# Changing a nanobody's interface with a GNAT family N-acetyltransferase

A tyrosine on a helix gave this site its landmark, an aromatic ring among prolines, leucines and acidic side chains. The site spanned helices and loops of our target, a GNAT family N-acetyltransferase, and the binder was a nanobody. Every structure and every shift in binding here came from computation, and none was measured.

The target sequence: MNFSSFPKIKTERLLLRKIEESDAPVILYLRSDETINQFIERPENRKTKTLEQALQFITDINQDFENNKSVTWGIVYNNQPELIGTICFWNFSDNHTIAEVGYGLSPEFQNKGIMTEVLQRIIDFGFNELKLAKIEAFTHTKNENSRKLLEKCGLQFIQDRKDDDNDSNVIYEILN

The starting nanobody: EVQLVESGGGLVQAGGSLRLSCVASGITGGLNRVAWYRQPPGNERDWVATIVYEFADYADSVKGRFTVSRDNAKNTLYLQMNSLEPEDTATYYCWDNVHRIWGQGTLVTVSS

The two are predicted to dock like this:
Amino acid sequence: MNFSSFPKIKTERLLLRKIEESDAPVILYLRSDETINQFIERPENRKTKTLEQALQFITDINQDFENNKSVTWGIVYNNQPELIGTICFWNFSDNHTIAEVGYGLSPEFQNKGIMTEVLQRIIDFGFNELKLAKIEAFTHTKNENSRKLLEKCGLQFIQDRKDDDNDSNVIYEILN
Amino acid sequence: EVQLVESGGGLVQAGGSLRLSCVASGITGGLNRVAWYRQPPGNERDWVATIVYEFADYADSVKGRFTVSRDNAKNTLYLQMNSLEPEDTATYYCWDNVHRIWGQGTLVTVSS
Repeated sequence: MNFSSFPKIKTERLLLRKIEESDAPVILYLRSDETINQFIERPENRKTKTLEQALQFITDINQDFENNKSVTWGIVYNNQPELIGTICFWNFSDNHTIAEVGYGLSPEFQNKGIMTEVLQRIIDFGFNELKLAKIEAFTHTKNENSRKLLEKCGLQFIQDRKDDDNDSNVIYEILN
Repeated sequence: EVQLVESGGGLVQAGGSLRLSCVASGITGGLNRVAWYRQPPGNERDWVATIVYEFADYADSVKGRFTVSRDNAKNTLYLQMNSLEPEDTATYYCWDNVHRIWGQGTLVTVSS
């Protein structure tokens, strides 16, 4: 992927924007809350437990964007300042035709169709702007809400493939 | 209806202190995702301080001088501003992210 500037994306009611240092308290909340993260396992050195670690995470994702390794959006309502969630493309294949999508949404904003709206728009962006041939998603087998979201957005469960890093995960994909 | 009303602004000399209040009405569940922003004359609105549940954070320009706090029994967000400088002159707004509303603002003028 190759961008002259960070690719802001609008939907009907949402803006997907670059994550900034002022977002650190929300980033800390999204990455440390036990309920939000109940299906996500991170090694201790990748956990976000302090504001300093949240700022480092923001620095890291912005450096990864500059290095063409990922793109991470903060999700906000149009014309409002605070993040309500995140979504990213990362783990690109060597030829940049396959990417993994990851996402999270603050509980206060769930069950409003927000992540469906965002994921559908990001899939379109991945296929039409990034020219991806395939988008993959990894999620915990017991995360029913995430699995239903992926299916609703057209991703298909890949039964015979396993996540080498976490045997509790299942893999979904959608082809261009 | 949900409303936020700021107060406590005014004219203060450099080195002085002010305490701003933001009283929320019509809310349930407390002030858990709230922030202060400020708009200097002729400029865009800048972030000042945020509370997200148990976490608070500040813009670099105000760290060590400003303290954000809240009293959920009174549905009130506070900003204690110490060691004020002329560049702190702005209209200060509170923001509630859960209810997606801004206050009307309170003007702070710091004279040299």

Residue numbers run sequentially along each chain and follow no antibody scheme. At the start, the nanobody's CDR2 lay against the target helix carrying P25, V26 and Y29. Its CDR3 and framework met the target loop around P81, while CDR1 reached the target's E82 and E108.

## V52->R

We begin in CDR2 with V52->R, which ranked far lower than the starting design. The valine had rested against the target's P25, V26 and Y29, but the arginine variant could not be placed reliably. A long, charged side chain probably suited that largely nonpolar patch poorly.

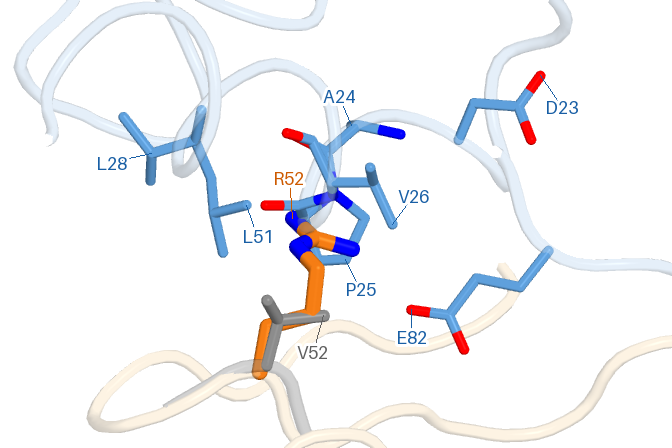
V52->R is laid onto the earlier design's pose, with the old side chain gray, the new one orange, and target residues including P25, V26 and E82 blue. In every panel, a dashed line is a polar contact in that particular model; the text goes by what most predictions agree on, which may be fewer bonds.

## Y53->S

Next door, Y53->S was predicted to bind far worse than the start. The binder's tyrosine had touched target Y29 and E108 and hydrogen-bonded to the glutamate. No dependable pose emerged with serine, which kept a hydroxyl but presumably lacked the ring's reach and surface.

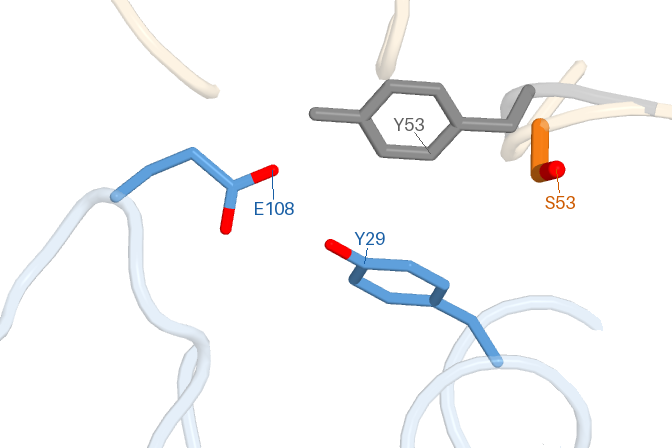
Y53->S is shown with target Y29 and E108.

## Y53->L

Y53->L also brought a large predicted loss against the start. Leucine offered nonpolar bulk, but neither a flat ring for target Y29 nor a hydrogen bond for E108. With the pose uncertain, we can only infer that bulk alone was insufficient.

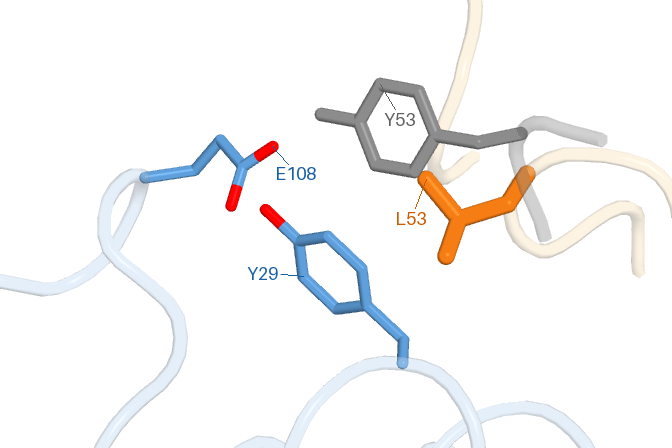
Y53->L appears beside target Y29 and E108.

## V52->I

The variant V52->I ranked far worse than the start. Isoleucine added just one carbon, yet the complex had no reliable arrangement. Perhaps the space against target P25, V26 and Y29 left little room beyond a valine.

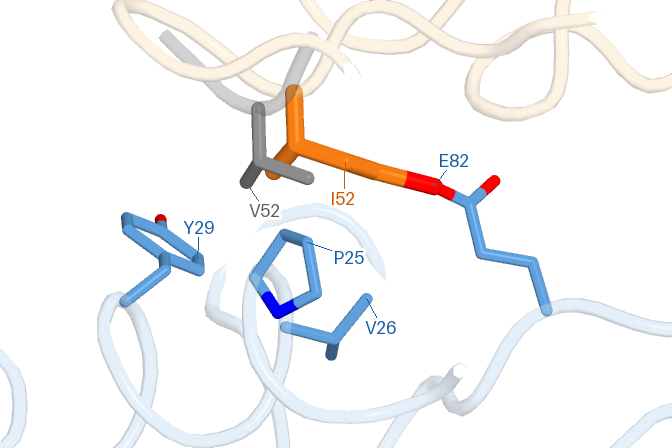
V52->I is shown among target P25, V26, Y29 and E82.

## Y53->F

With Y53->F, the nanobody ranked lower than the start, though the drop was smaller than with serine or leucine. Phenylalanine retained the ring and removed the hydroxyl that had bonded to target E108. The ring may have softened the loss, but the pose remained in doubt, and the start was still the best design so far.

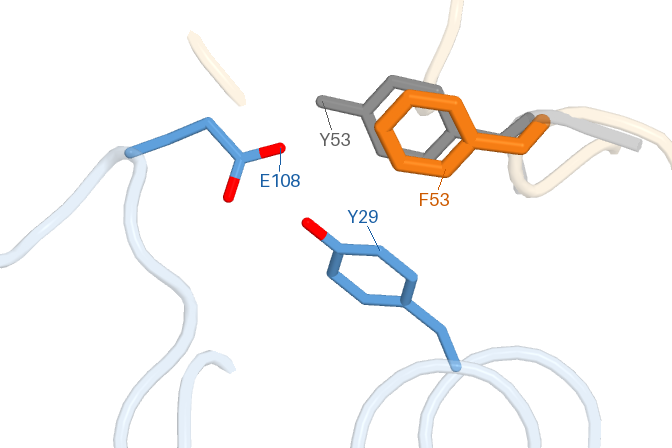
Y53->F is drawn with target Y29 and E108.

## D57->G

Further along CDR2, D57->G gave a large predicted gain and became the best design so far. Aspartate had pressed against target P25 and L51, whereas glycine hardly reached them. Taking a charged side chain away from these nonpolar residues may have let the surfaces settle together.

Elsewhere, binder W47 gained contact with target P25, and target E82 picked up a hydrogen bond from binder T50 and packing from binder W95. The salt bridge between binder R33 and target E82 was lost.

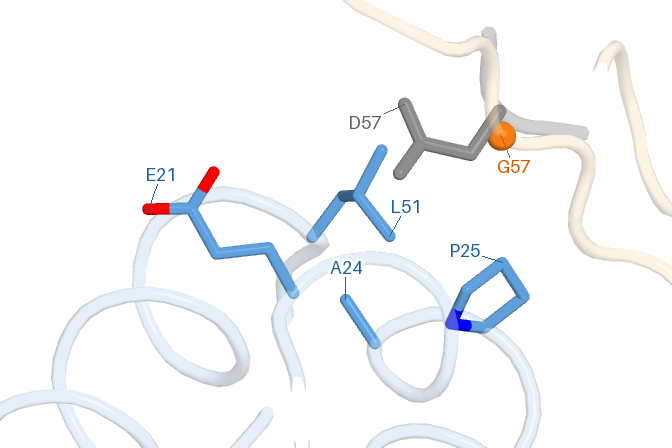
D57->G is shown with target E21, A24, P25 and L51.

## R33->K

Made on that glycine design, R33->K in CDR1 was predicted to bind worse. Lysine preserved arginine's salt bridge to target E108 and hydrogen bond to S106, and it leaned on Y29, but the bond to the L83 backbone disappeared. Binder F55 also left target Y29, and binder R100 lost its hydrogen bond to target Q80. Arginine's broad, forked tip probably linked partners that a single amine could not span.

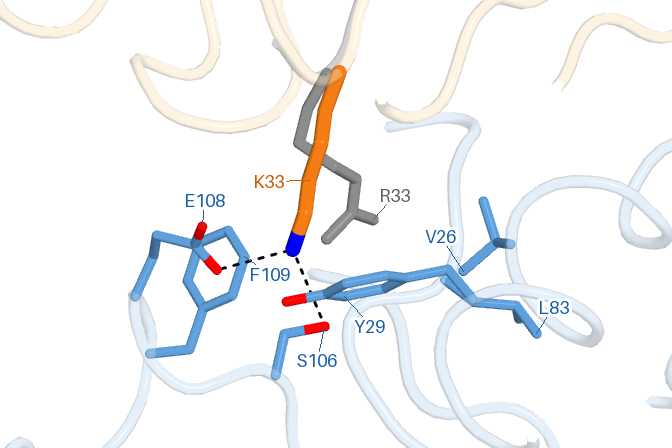
R33->K appears with target residues including Y29, L83, S106 and E108.

## V98->I

In CDR3, V98->I ranked higher and joined G57 in the best design so far. Both side chains lay against target E108, so the contacts did not explain the gain. The extra carbon may simply have covered more of the glutamate's nonpolar stem.

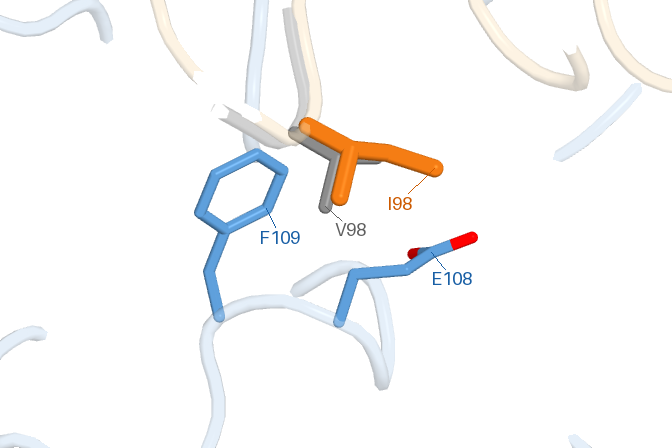
V98->I is shown beside target E108 and F109.

## R33->P

Back in CDR1, R33->P ranked far below the best design so far. Proline made no lasting contact, giving up arginine's links to target L83, S106 and E108. Binder V52 also lost target V26, and binder Y53 stopped packing against E108. New hydrogen bonds, from binder Y37 to target E82 and from binder N97 to the target's L83 backbone, apparently could not compensate.

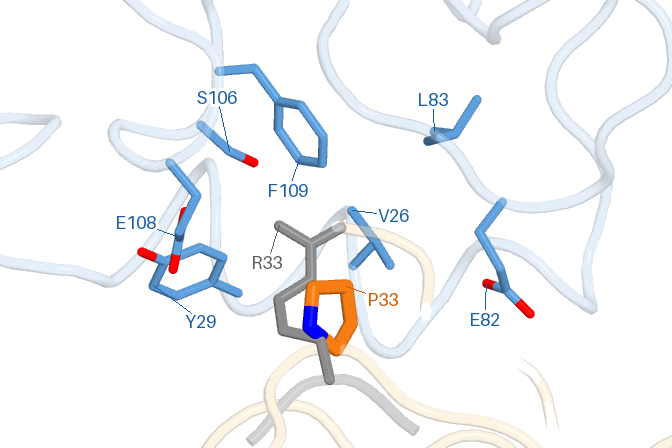
R33->P is drawn with target residues including E82, L83, S106 and E108.

## V52->Y

V52->Y produced a large predicted loss against the best design so far. Where valine had fitted against target P25, V26 and Y29, tyrosine yielded no trustworthy pose. Charged, aliphatic and aromatic replacements had now all ranked far lower, which pointed to their shared feature, greater size.

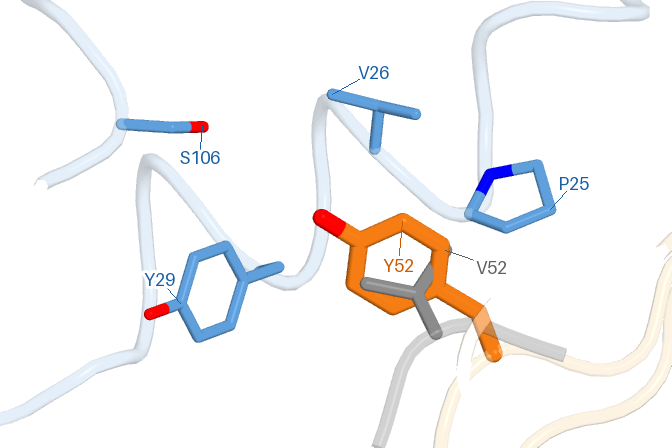
V52->Y is shown with target P25, V26, Y29 and S106.

## A56->L

The CDR2 change A56->L left the ranking about level and was not kept. Alanine had only grazed target L51, and leucine merely brushed P25 and L51. This position seemed too peripheral for added bulk to matter.

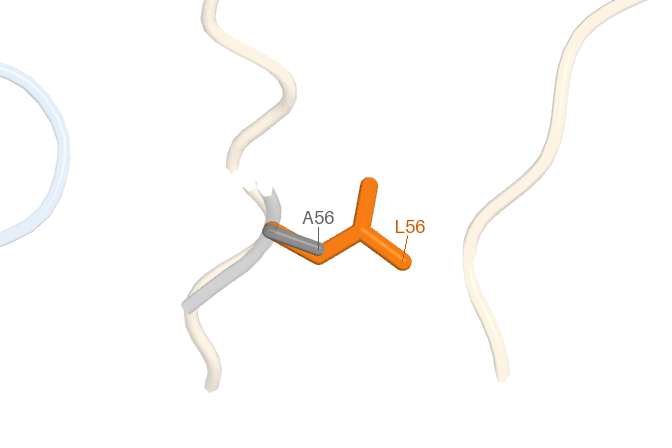
A56->L appears alone, with no target residue near enough to draw.

## W95->I

With W95->I in CDR3, the nanobody was predicted to bind better, and the change was carried forward with G57 and I98. Tryptophan had spread across target Q80, P81 and E82, while isoleucine touched only P81. Binder R33 regained its salt bridge to target E82, although binder R100 lost its hydrogen bond to target Q80. The smaller side chain may have left the glutamate room to pair with arginine while still covering the proline.

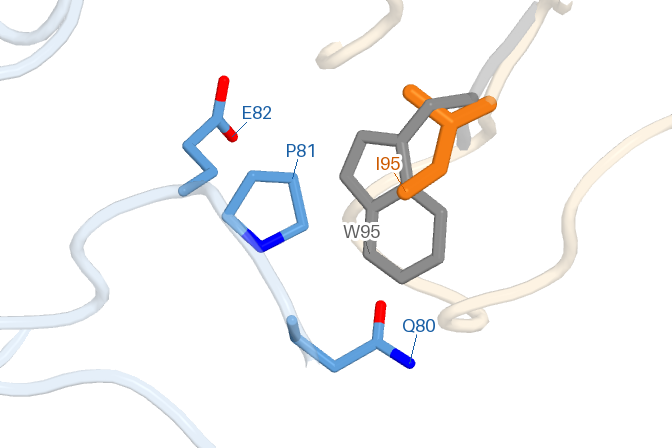
W95->I is shown against target Q80, P81 and E82.

## G57->R

G57->R ranked far worse than this updated design. Arginine reached target P25 and L55, where glycine had made almost no contact, and binder D60 no longer sat near the like charge of target E21. Those apparent benefits did not account for the result. As with the original aspartate, fitting bulk and charge beside nonpolar residues was probably costly.

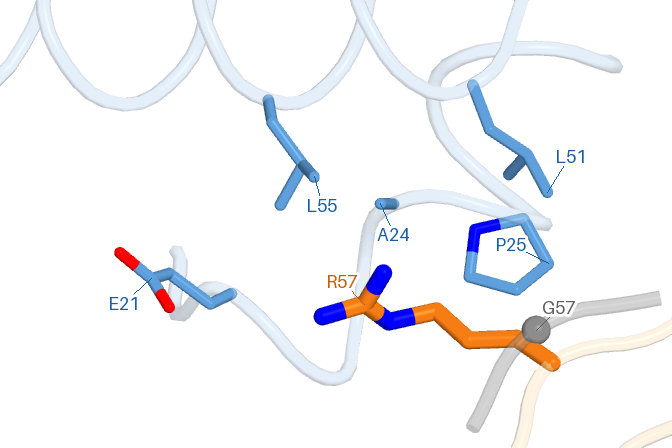
G57->R appears with target residues including E21, P25, L51 and L55.

## T50->S

For T50->S in CDR2, predicted binding was essentially unchanged, and threonine stayed. It had rested on target P25, which serine scarcely reached. The missing methyl group therefore seemed to contribute little.

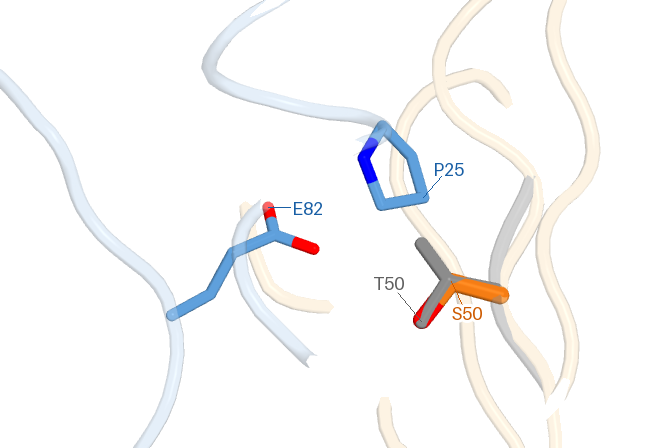
T50->S is drawn with target P25 and E82.

## Y53->F with G57, I95 and I98

Y53->F, now made on the best design so far, ranked about the same and was not adopted. Phenylalanine maintained the packing against target Y29 and E108 without the hydrogen bond. The same change had been a predicted loss in the starting design, so the hydroxyl's value appeared to depend on the rest of the interface.

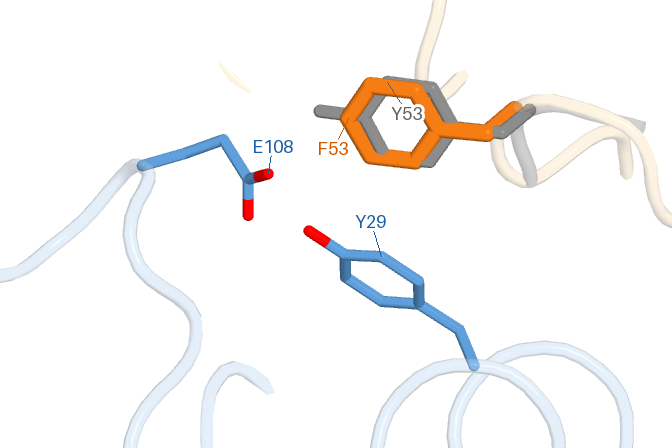
Y53->F is shown next to target Y29 and E108.

## N97->K

The CDR3 variant N97->K was predicted to bind far worse. Asparagine had both touched and hydrogen-bonded to target E82, but with lysine the nanobody's placement became uncertain. A positive charge might look attractive beside a glutamate, yet lysine may have been too long, or may have competed with binder R33 for the same partner.

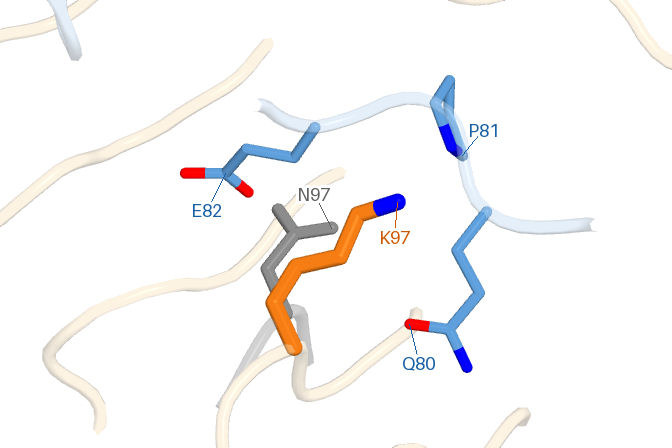
N97->K appears beside target Q80, P81 and E82.

## V52->A

V52->A ranked roughly level with the best design so far, which kept its valine. Alanine held on to target V26 and Y29 but let go of P25. Binder R33 lost its salt bridges to target E82 and E108 while gaining contact with V26. Target E82 also lost its hydrogen bond from binder N97, but gained packing and a hydrogen bond from binder Y37. The interface seemed able to rearrange around a smaller residue here, as it had not around larger ones.

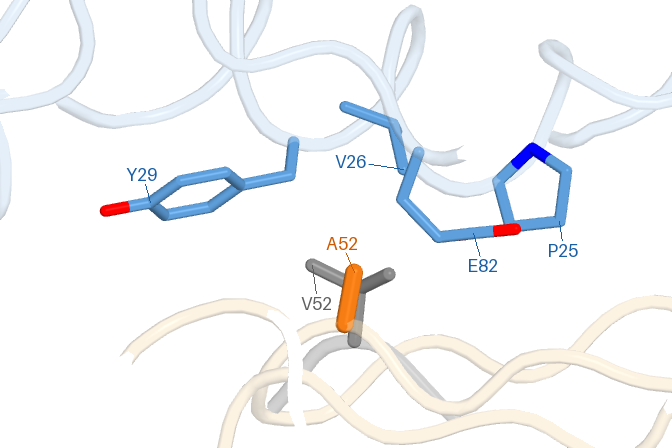
V52->A is shown among target P25, V26, Y29 and E82.

## G57->I

G57->I brought a predicted loss, so glycine remained. Isoleucine made fuller contact with target P25 and L51, and binder R33 packed against target E82, but binder T50 came off target P25 and binder F55 off target Y29. Even a nonpolar side chain here seemed to prop CDR2 away from the helix, though at less cost than arginine.

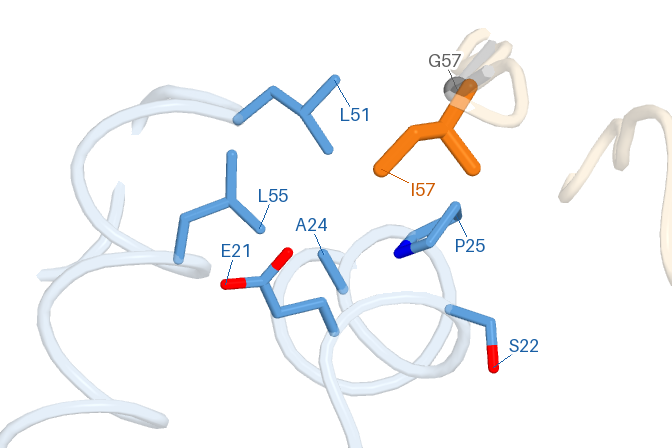
G57->I is drawn with target residues including A24, P25, L51 and L55.

## D57->G, W95->I and V98->I together

The best design overall carried D57->G, W95->I and V98->I. It ranked far higher than the start, and its interface was modelled with confidence.

Its sequence: EVQLVESGGGLVQAGGSLRLSCVASGITGGLNRVAWYRQPPGNERDWVATIVYEFAGYADSVKGRFTVSRDNAKNTLYLQMNSLEPEDTATYYCIDNIHRIWGQGTLVTVSS

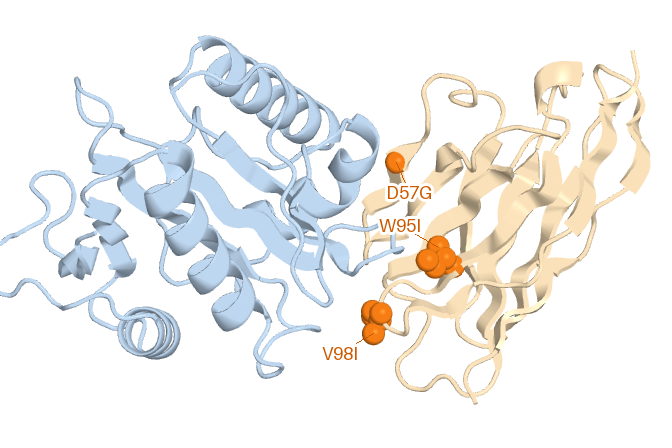
The whole final complex is shown with the target pale blue, the binder pale orange, and the side chains that differ from the start as orange spheres.

So what did this target want from a binder? Against its P25, V26 and Y29 helix, the predictions favored a compact CDR2, with glycine at binder position 57, nothing larger than valine at 52, and an aromatic ring at 53. Binder F55 covered target L28 and Y29 but was never varied, while binder positions 50 and 56 tolerated the changes tried.

At the acidic loops, the predictions favored binder R33, reaching target E82, L83, S106 and E108, and the short, polar binder N97 beside E82. They preferred isoleucine at binder position 95, against target P81, and at 98, against target E108. The changes to avoid, by these predictions, were adding bulk at binder positions 52 or 57, removing the ring at 53, replacing the arginine at 33, and placing lysine at 97 merely because a glutamate lay nearby.